User: The target is a DUF2158 domain-containing protein from Pseudomonadota, possibly just one domain of it.

Target sequence: MGIRENFKVGSKVVLNSGGPVMTVKSVESTPLSVRYWCQWFAGKKLEQGQFPQDSLEPVPEAGE

Starting antibody Fv: VH: EVQLVESGGGLVQPGGSLRLSCAASGFTISDYEIHWVRQAPGKGLEWVASIDVEKDKTYYADSVKGRFTISADTSKNTAYLQMNSLRAEDTAVYYCARLNTGGGLLRFDYWGQGTLVTVSS VL: DIQMTQSPSSLSASVGDRVTITCRASQSISYYLAWYQQKPGKAPKLLIYSASRLQSGVPSRFSGSRSGTDFTLTISSLQPEDFATYYCQQQYYDVFTFGQGTKVEIK

This is the structural model for those sequences.
């Protein structure tokens, strides 16, 4: 029994605490941990960070 | 119209085998996951197996590991559950369901009508 | 293994009552929980996904909420057509465990 990868490269996600919409760049997973490298722009600056799956929420398309 | 139609259920003796089919229409199964969920008479729902058709990744409940095999034939838009070494506790209505994963929002939005498997001497 | 424990196992209520069904996960599942309604002889019907999101076509009297590993399905004003069995299901792990079900009987 392993943690399911819920997001794919290219998925739009946001932190549970708010903040900018991020794009998933890559996924690192084990049966006990799923973590995502995410990218976003802060103005013109490209930022990145790695987040555990539990800290992320999906950003559904309009009409869903 | 999205539909899932199960077939292949019936009466079988313990130790026997059956193959269930889940024929899909109105969508392409390689865009979704197909799951089997069973329900013994008078009992609750039990998840059985899944296939991510595009990635050919399969998962099984511990109760069926080594005995059941889920597969898909994309040319027929159909998923299958091969059930071997059947036991009395496998007696159930077997449903197939589609898992929609769009936007990271998991929804079993369409289910078949179910097919009855009875394992009895 | 992850266990999903529903309570109560059954209940009886009158039309118009507020009904609350709970589901507890034995370990964290984040918001990856769905609720289903099942009537005798029928396939399950999706009510709530992602803990609190209402499926299209489901009446607004149904709602879902989460507090940690405790999840709640609420029917704000029970209707005669709500006689059914309700199931939760975790979707966090690669095995999709159901709760044991809660039977709702209308008096």
């Amino acid at each position: 029994m392993g943690i399911r990868e819920n997001f794919k490269v290219g998925s739009k996600v946001v932190l549970n605490s708010g903040g900018p919409v991020m794009t998933v760049k890559s996924v690192e997973s084990t049966p006990l941990s799923v973590r995502y490298w995410c990218q976003w722009f802060a103005g013109k600056k490209l930022e990145q960070g790695q987040f555990p799956q539990d800290s992320l929420e999906p950003v559904p398309e309009a009409g869903e | 119209e999205v539909q899932l139609v199960e077939s292949g259920g019936g009466l079988v003796q313990p130790g026997g085998s059956l193959r269930l089919s889940c024929a899909a229409s109105g969508f392409t199964i390689s865009d979704y996951e197909i799951h089997w969920v069973r329900q013994a008479p008078g009992k609750g729902l039990e998840w059985v197996a899944s296939i991510d058709v595009e990635k050919d990744k399969t998962y099984y409940a511990d109760s069926v590991k080594g005995r059941f095999t889920i597969s898909a034939d994309t040319s027929k838009n159909t998923a299958y559950l091969q059930m071997n070494s059947l036991r009395a506790e496998d007696t159930a209505v077997y449903y197939c369901a589609r898992l929609n994963t769009g936007g990271g929002l998991l929804r079993f939005d369409y289910w078949g009508q179910g097919t009855l498997v009875t394992v009895s001497s | 293994d992850i266990q999903m424990t529903q309570s109560p196992s059954s209940l009886s209520a009158s039309v118009g009552d507020r009904v609350t069904i709970t589901c507890r996960a034995s370990q964290s599942i984040s918001y990856y929980l769905a609720w289903y309604q099942q009537k005798p002889g029928k396939a399950p019907k999706l009510l709530i996904y992602s803990a609190s999101r209402l499926q299209s076509g489901v009446p607004s009297r149904f709602s879902g909420s989460r507090s940690g590993t405790d999840f709640t399905l609420t029917i704000s004003s029970l209707q005669p057509e709500d006689f059914a069995t309700y199931y939760c299901q975790q979707q966090y792990y690669d095995v999709f465990t159901f709760g044991q079900g809660t039977k709702v009987e209308i008096k």

Where is the site?

Expert: It spans the target's N-terminal loop, including Met1 to Arg4 and Asn6, and a stretch from Asp54 toward the C-terminus. H: and L: mark the binder's heavy and light chains, each numbered sequentially; target residues have no prefix. All structures and outcomes here are computed estimates, not measurements. Each step builds on the best design so far and is compared with it.

User: Does lysine in place of H:Gly104 weaken or strengthen the grip?

Expert: Neither; the predicted grip is essentially unchanged. A salt bridge with Glu64 replaces a backbone hydrogen bond to Asn6, and L:Tyr31 loses contact with Pro58. Gain and loss may cancel. Glycine stays.

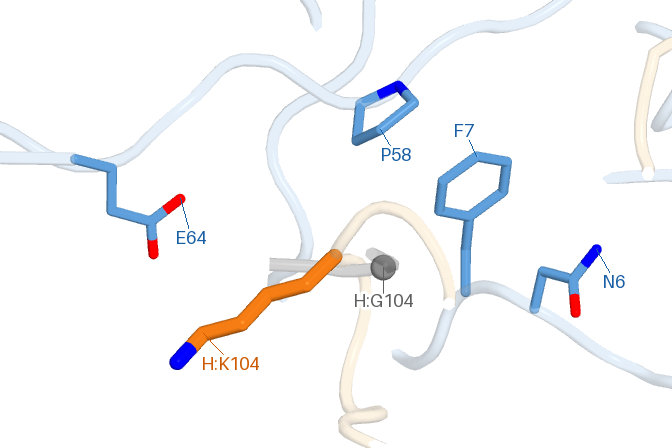
Lysine in place of H:Gly104 near Asn6 and Glu64, with old side chains gray, new ones orange and target residues blue. In every panel, a dashed line is a polar contact in that particular model; the text follows the consensus of the predictions, so the two can differ.

User: Give a verdict on alanine in place of H:Gly102, leucine in place of L:Tyr92 and threonine in place of L:Asp94, together.

Expert: Much looser, by prediction, with no reliable pose. H:Gly102 has no steady contact, but L:Tyr92 hydrogen-bonds to Arg4 and Asp54, and L:Asp94 to Gly2. No single substitution can be blamed, and none is kept.

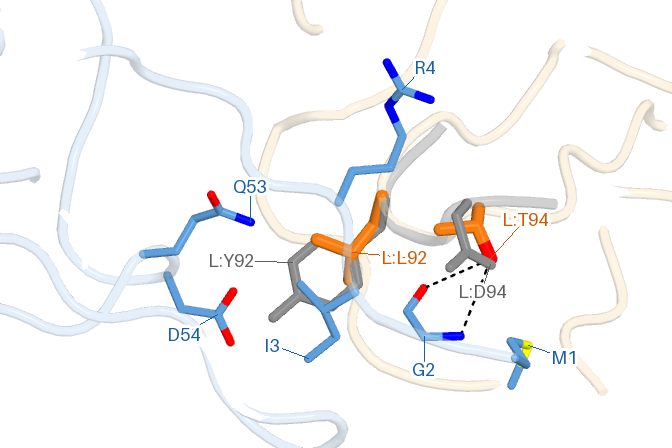
Leucine at L:92 and threonine at L:94, with Met1 to Arg4 and Asp54.

User: Should I worry about serine in place of L:Asp94 alone?

Expert: Yes, binding is predicted to worsen sharply. Serine preserves both hydrogen bonds to Gly2, but packing against Met1 and Gly2 fades. Aspartate's size or negative charge may matter, and it stays.

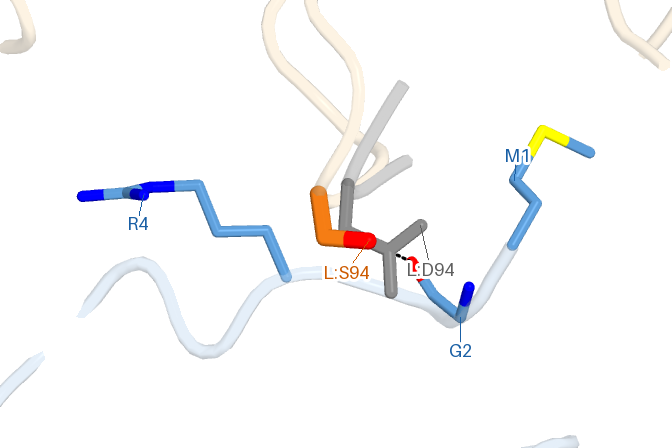
Serine in place of L:Asp94, with Met1, Gly2 and Arg4.

User: Does leucine in place of H:Glu33 weaken or strengthen the grip?

Expert: It greatly weakens the predicted grip, leaving no dependable pose. Leucine cannot replace the glutamate's salt bridge with Arg4, probably an anchor. Glutamate stays.

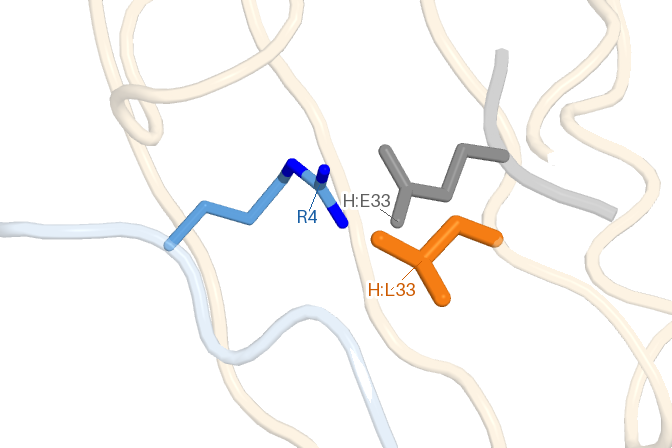
Leucine in place of H:Glu33, with Arg4.

User: Glutamine in place of L:Tyr93: tighter, looser or the same?

Expert: Far looser in the model, with the pose uncertain. The tyrosine rests against Met1, Gly2 and Ile3, a largely nonpolar patch that polar glutamine probably covers poorly. Tyrosine stays.

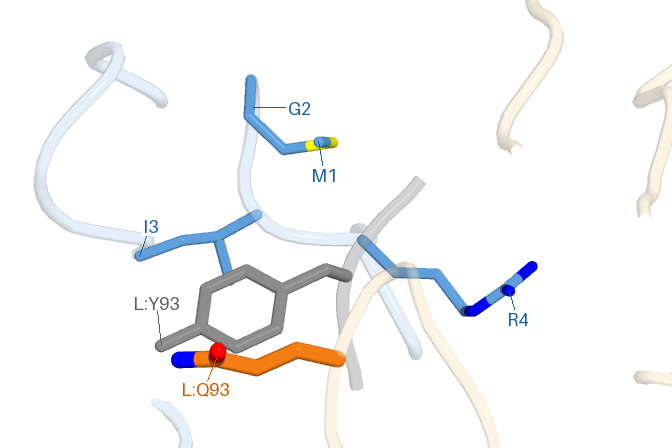
Glutamine in place of L:Tyr93, with Met1 to Arg4.

User: Might tryptophan in place of L:Tyr92 wreck binding?

Expert: No, it is predicted to enhance it. Tryptophan keeps the packing on Ile3 and Asp54 and the backbone hydrogen bond with Arg4, and also reaches Gln53. Tyrosine's hydrogen bond to Asp54 goes, but L:Ser30 now supplies one. The broader ring plausibly covers more surface. This becomes the best design so far.

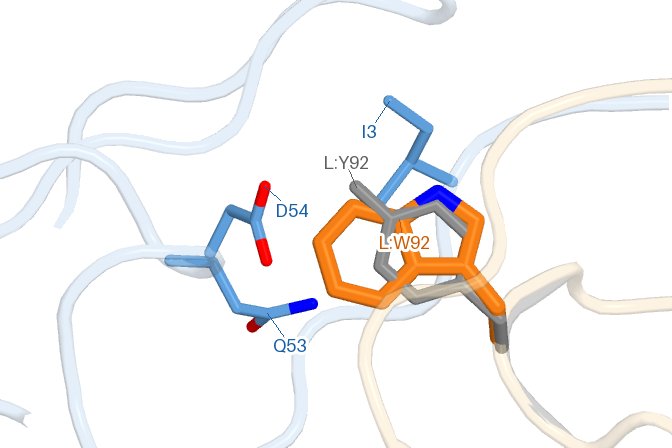
Tryptophan in place of L:Tyr92, with Ile3, Gln53 and Asp54.

User: What happens to the grip with tryptophan in place of H:Leu105, asparagine in place of L:Ser30 and phenylalanine in place of L:Tyr31?

Expert: The predicted grip strengthens. Asparagine hydrogen-bonds to Asp54 as serine does, and to its backbone too. Phenylalanine gives up a hydrogen bond to the Leu56 backbone but packs on Pro58 as well as Glu57. Tryptophan takes over leucine's contact with Pro58, while H:Gly104 loses its bond to Asn6. Aromatic rings often suit proline, though the credit cannot be divided. All three carry forward.

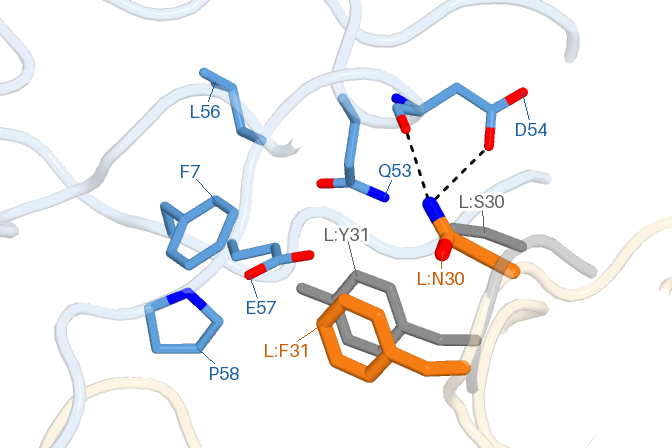
Asparagine at L:30 and phenylalanine at L:31, with Asp54, Leu56, Glu57 and Pro58.

User: Your verdict on tyrosine in place of H:Gly104, lysine in place of H:Trp105 and histidine in place of L:Asp94?

Expert: Much looser, as modelled. Tyrosine gains contacts with Phe7 and Ser11, but lysine abandons Pro58. Histidine adds contact with Arg4 and shifts a hydrogen bond from Gly2 to Ile3. Losing the ring at H:105 or the acid at L:94 could each contribute. The set is dropped.

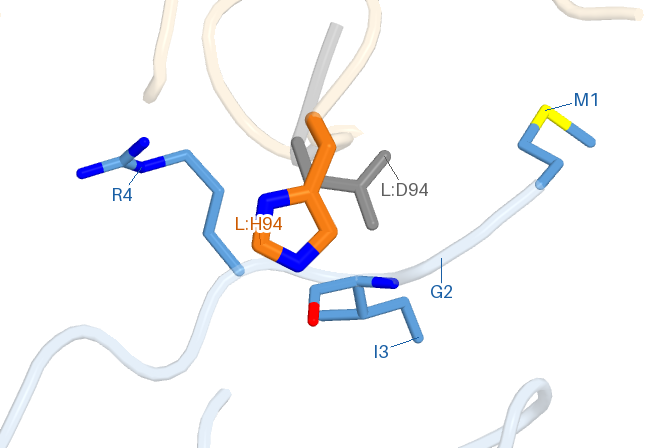
Histidine in place of L:Asp94, with Met1 to Arg4.

User: Is proline in place of L:Gln91 cause for worry?

Expert: Yes, predicted binding falls steeply, and no convincing pose emerges. The glutamine only grazes Arg4 and Asn6, so contacts explain little. Proline may distort the loop carrying L:Trp92 and L:Tyr93. Glutamine stays.

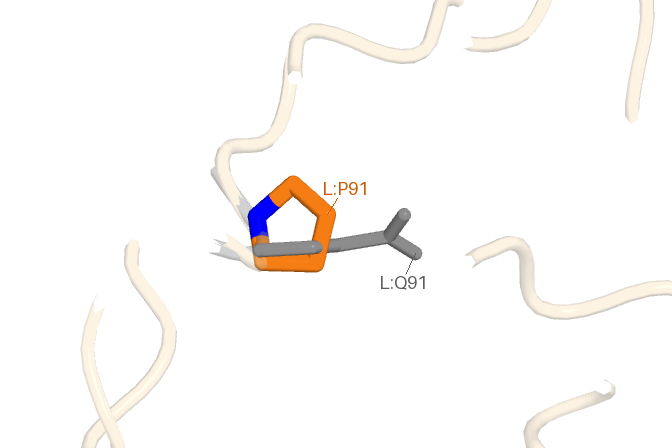
Proline in place of L:Gln91, with no target residue close enough to draw.

User: Does arginine in place of L:Tyr32 weaken or strengthen the grip?

Expert: It weakens it greatly in the prediction, and the pose becomes unreliable. Tyrosine packs against Asn6 and hydrogen-bonds to it; a flexible, charged chain may be a poor substitute for that flat ring. Arginine is rejected.

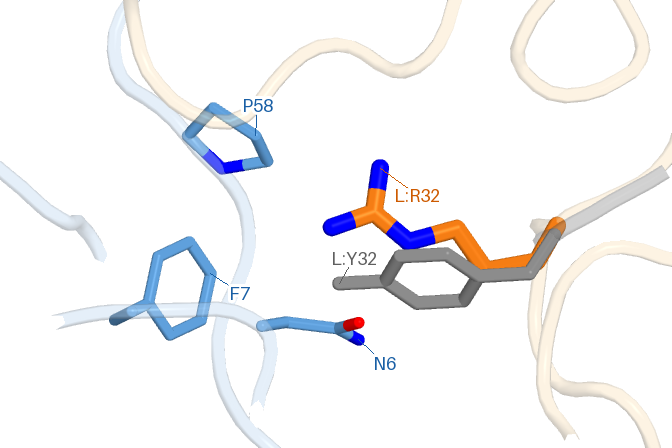
Arginine in place of L:Tyr32, with Asn6, Phe7 and Pro58.

User: And tryptophan in place of L:Tyr32: tighter, looser or the same?

Expert: Tighter, by prediction. The hydrogen bond to Asn6 goes, but the larger ring spans Asn6, Phe7 and Pro58, and L:Gln91 gains a backbone hydrogen bond to Asn6. Aromatic coverage seems more valuable here than the hydroxyl. Tryptophan joins the best design so far.

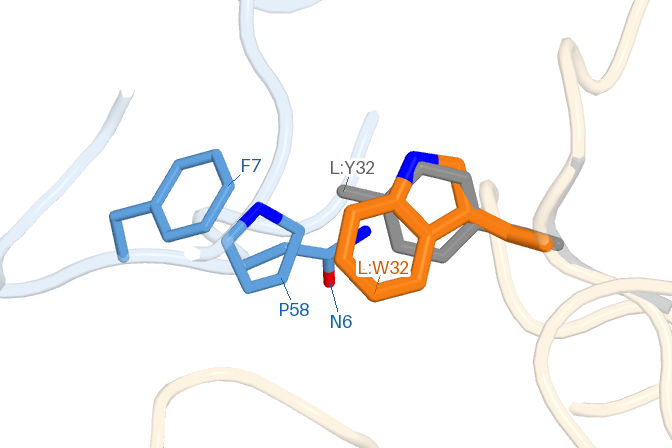
Tryptophan in place of L:Tyr32, with Asn6, Phe7 and Pro58.

User: Could leucine in place of L:Tyr93 ruin binding?

Expert: Yes, binding is expected to worsen greatly. Leucine still touches Met1 and Ile3, so its own contacts do not explain this. Neighbors rearrange: L:Asp1 replaces L:Ile2 against Met1, L:Asp94 shifts its packing from Gly2 to Arg4, and L:Gln91 releases Asn6. With glutamine also faring badly, the ring's shape may matter beyond being nonpolar. Tyrosine stays.

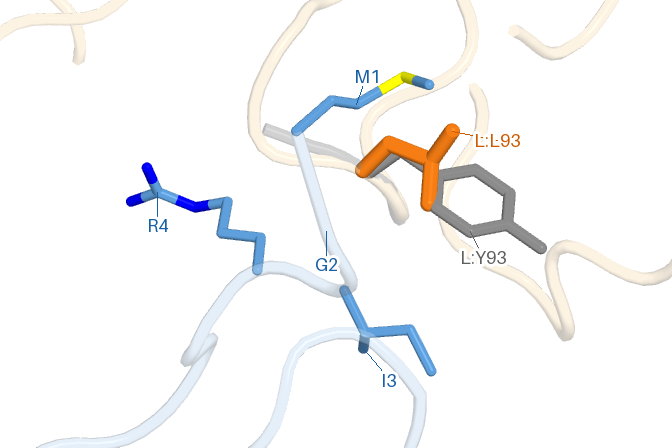
Leucine in place of L:Tyr93, with Met1 to Arg4.

User: How does the grip respond to glutamine in place of L:Phe31, phenylalanine in place of L:Gln91 and tryptophan in place of L:Phe96?

Expert: It weakens sharply in the model, with no trustworthy pose. The original residues contact Glu57 and Pro58, Asn6, and Arg4, respectively. Lost packing or crowding could be responsible, but the effects cannot be separated. None is kept.

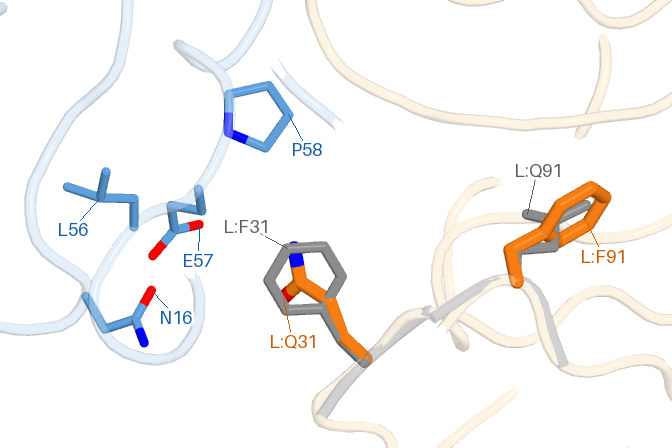
Glutamine at L:31 and phenylalanine at L:91, laid onto the earlier design's pose, with Asn16, Leu56, Glu57 and Pro58.

User: What is the verdict on glutamate in place of L:Asp94?

Expert: About the same predicted binding. Glutamate keeps the backbone pairing and packing with Gly2, loses the other hydrogen bond and touches Arg4. Since serine keeps both bonds yet fares badly, negative charge may be what counts, although no salt bridge appears. Aspartate stays.

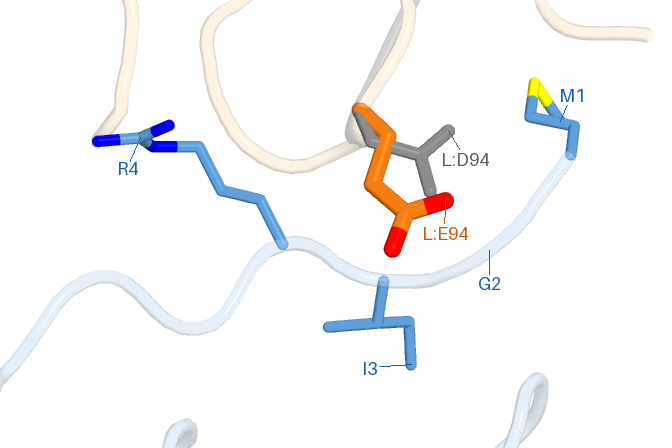
Glutamate in place of L:Asp94, with Met1 to Arg4.

User: Should I worry about glutamate in place of H:Gly104, phenylalanine in place of H:Trp105 and tyrosine in place of L:Asn30?

Expert: Yes, binding is predicted to worsen. Phenylalanine packs on Pro58 and adds Pro60, but glutamate sits near the like-charged Glu61, and tyrosine trades both hydrogen bonds to Asp54 for packing. Repulsion and lost bonds are plausible causes, neither isolated. The set is dropped.

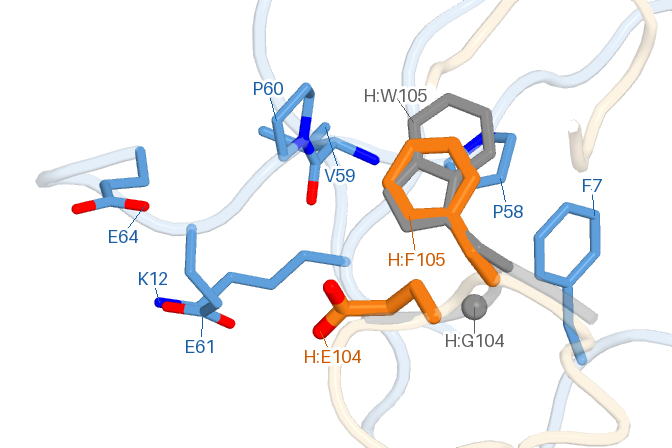
Glutamate at H:104 and phenylalanine at H:105, with Pro58, Pro60, Glu61 and Glu64.

User: Do leucine in place of H:Trp105, tyrosine in place of L:Trp32 and valine in place of L:Asp94 weaken or strengthen the grip?

Expert: They greatly weaken the predicted grip. Leucine touches Pro58 and Pro60. Tyrosine regains its hydrogen bond to Asn6 but leaves Phe7 and Pro58, undoing an earlier improvement. Valine touches Arg4 but lacks the charge and one bond to Gly2. L:Gln91 also releases Asn6, and L:Val95 leaves Met1. The cost may be shared, and none is kept.

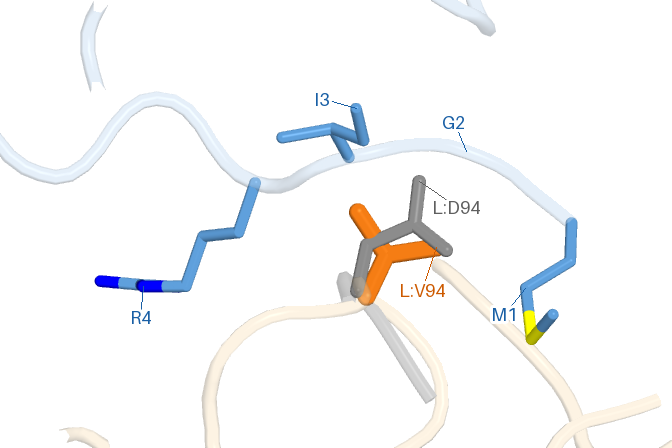
Valine in place of L:Asp94, with Met1 to Arg4.

User: Which design is best overall?

Expert: The one combining H:Trp105, L:Asn30, L:Phe31, L:Trp32 and L:Trp92. It has a confidently modelled interface and far better predicted binding than the start.

Final sequences: VH: EVQLVESGGGLVQPGGSLRLSCAASGFTISDYEIHWVRQAPGKGLEWVASIDVEKDKTYYADSVKGRFTISADTSKNTAYLQMNSLRAEDTAVYYCARLNTGGGWLRFDYWGQGTLVTVSS VL: DIQMTQSPSSLSASVGDRVTITCRASQSINFWLAWYQQKPGKAPKLLIYSASRLQSGVPSRFSGSRSGTDFTLTISSLQPEDFATYYCQQQWYDVFTFGQGTKVEIK

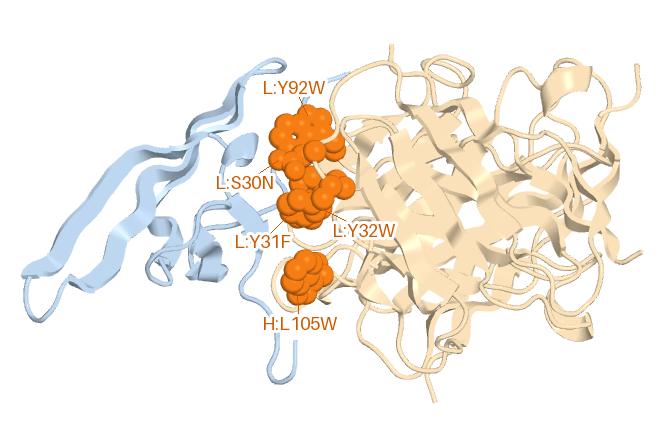
The whole final complex, target pale blue and binder pale orange, with side chains that differ from the start as orange spheres.

User: What does this target want from a binder?

Expert: The predictions favor acids and aromatic rings around its N-terminal loop. H:Glu33 pairs with Arg4, which H:Leu106 and L:Phe96 pack against. L:Trp92 and L:Asp94 make backbone hydrogen bonds with Arg4 and Gly2, and either acid serves at L:94. L:Tyr93 covers Met1 and Ile3, and tryptophan outperforms tyrosine at both L:92 and L:32.

Along the C-terminal stretch, they favor L:Asn30 hydrogen-bonding to Asp54 and the rings of L:Phe31 and H:Trp105 against Pro58, though these three are supported only as a group. L:Arg53 also pairs with Glu64, a contact no step probes.

They argue against removing the acid at H:33 or L:94, replacing the ring at L:32 or L:93 with a nonaromatic side chain, and putting proline at L:91. Less certainly, they disfavor an acid at H:104, beside Glu61.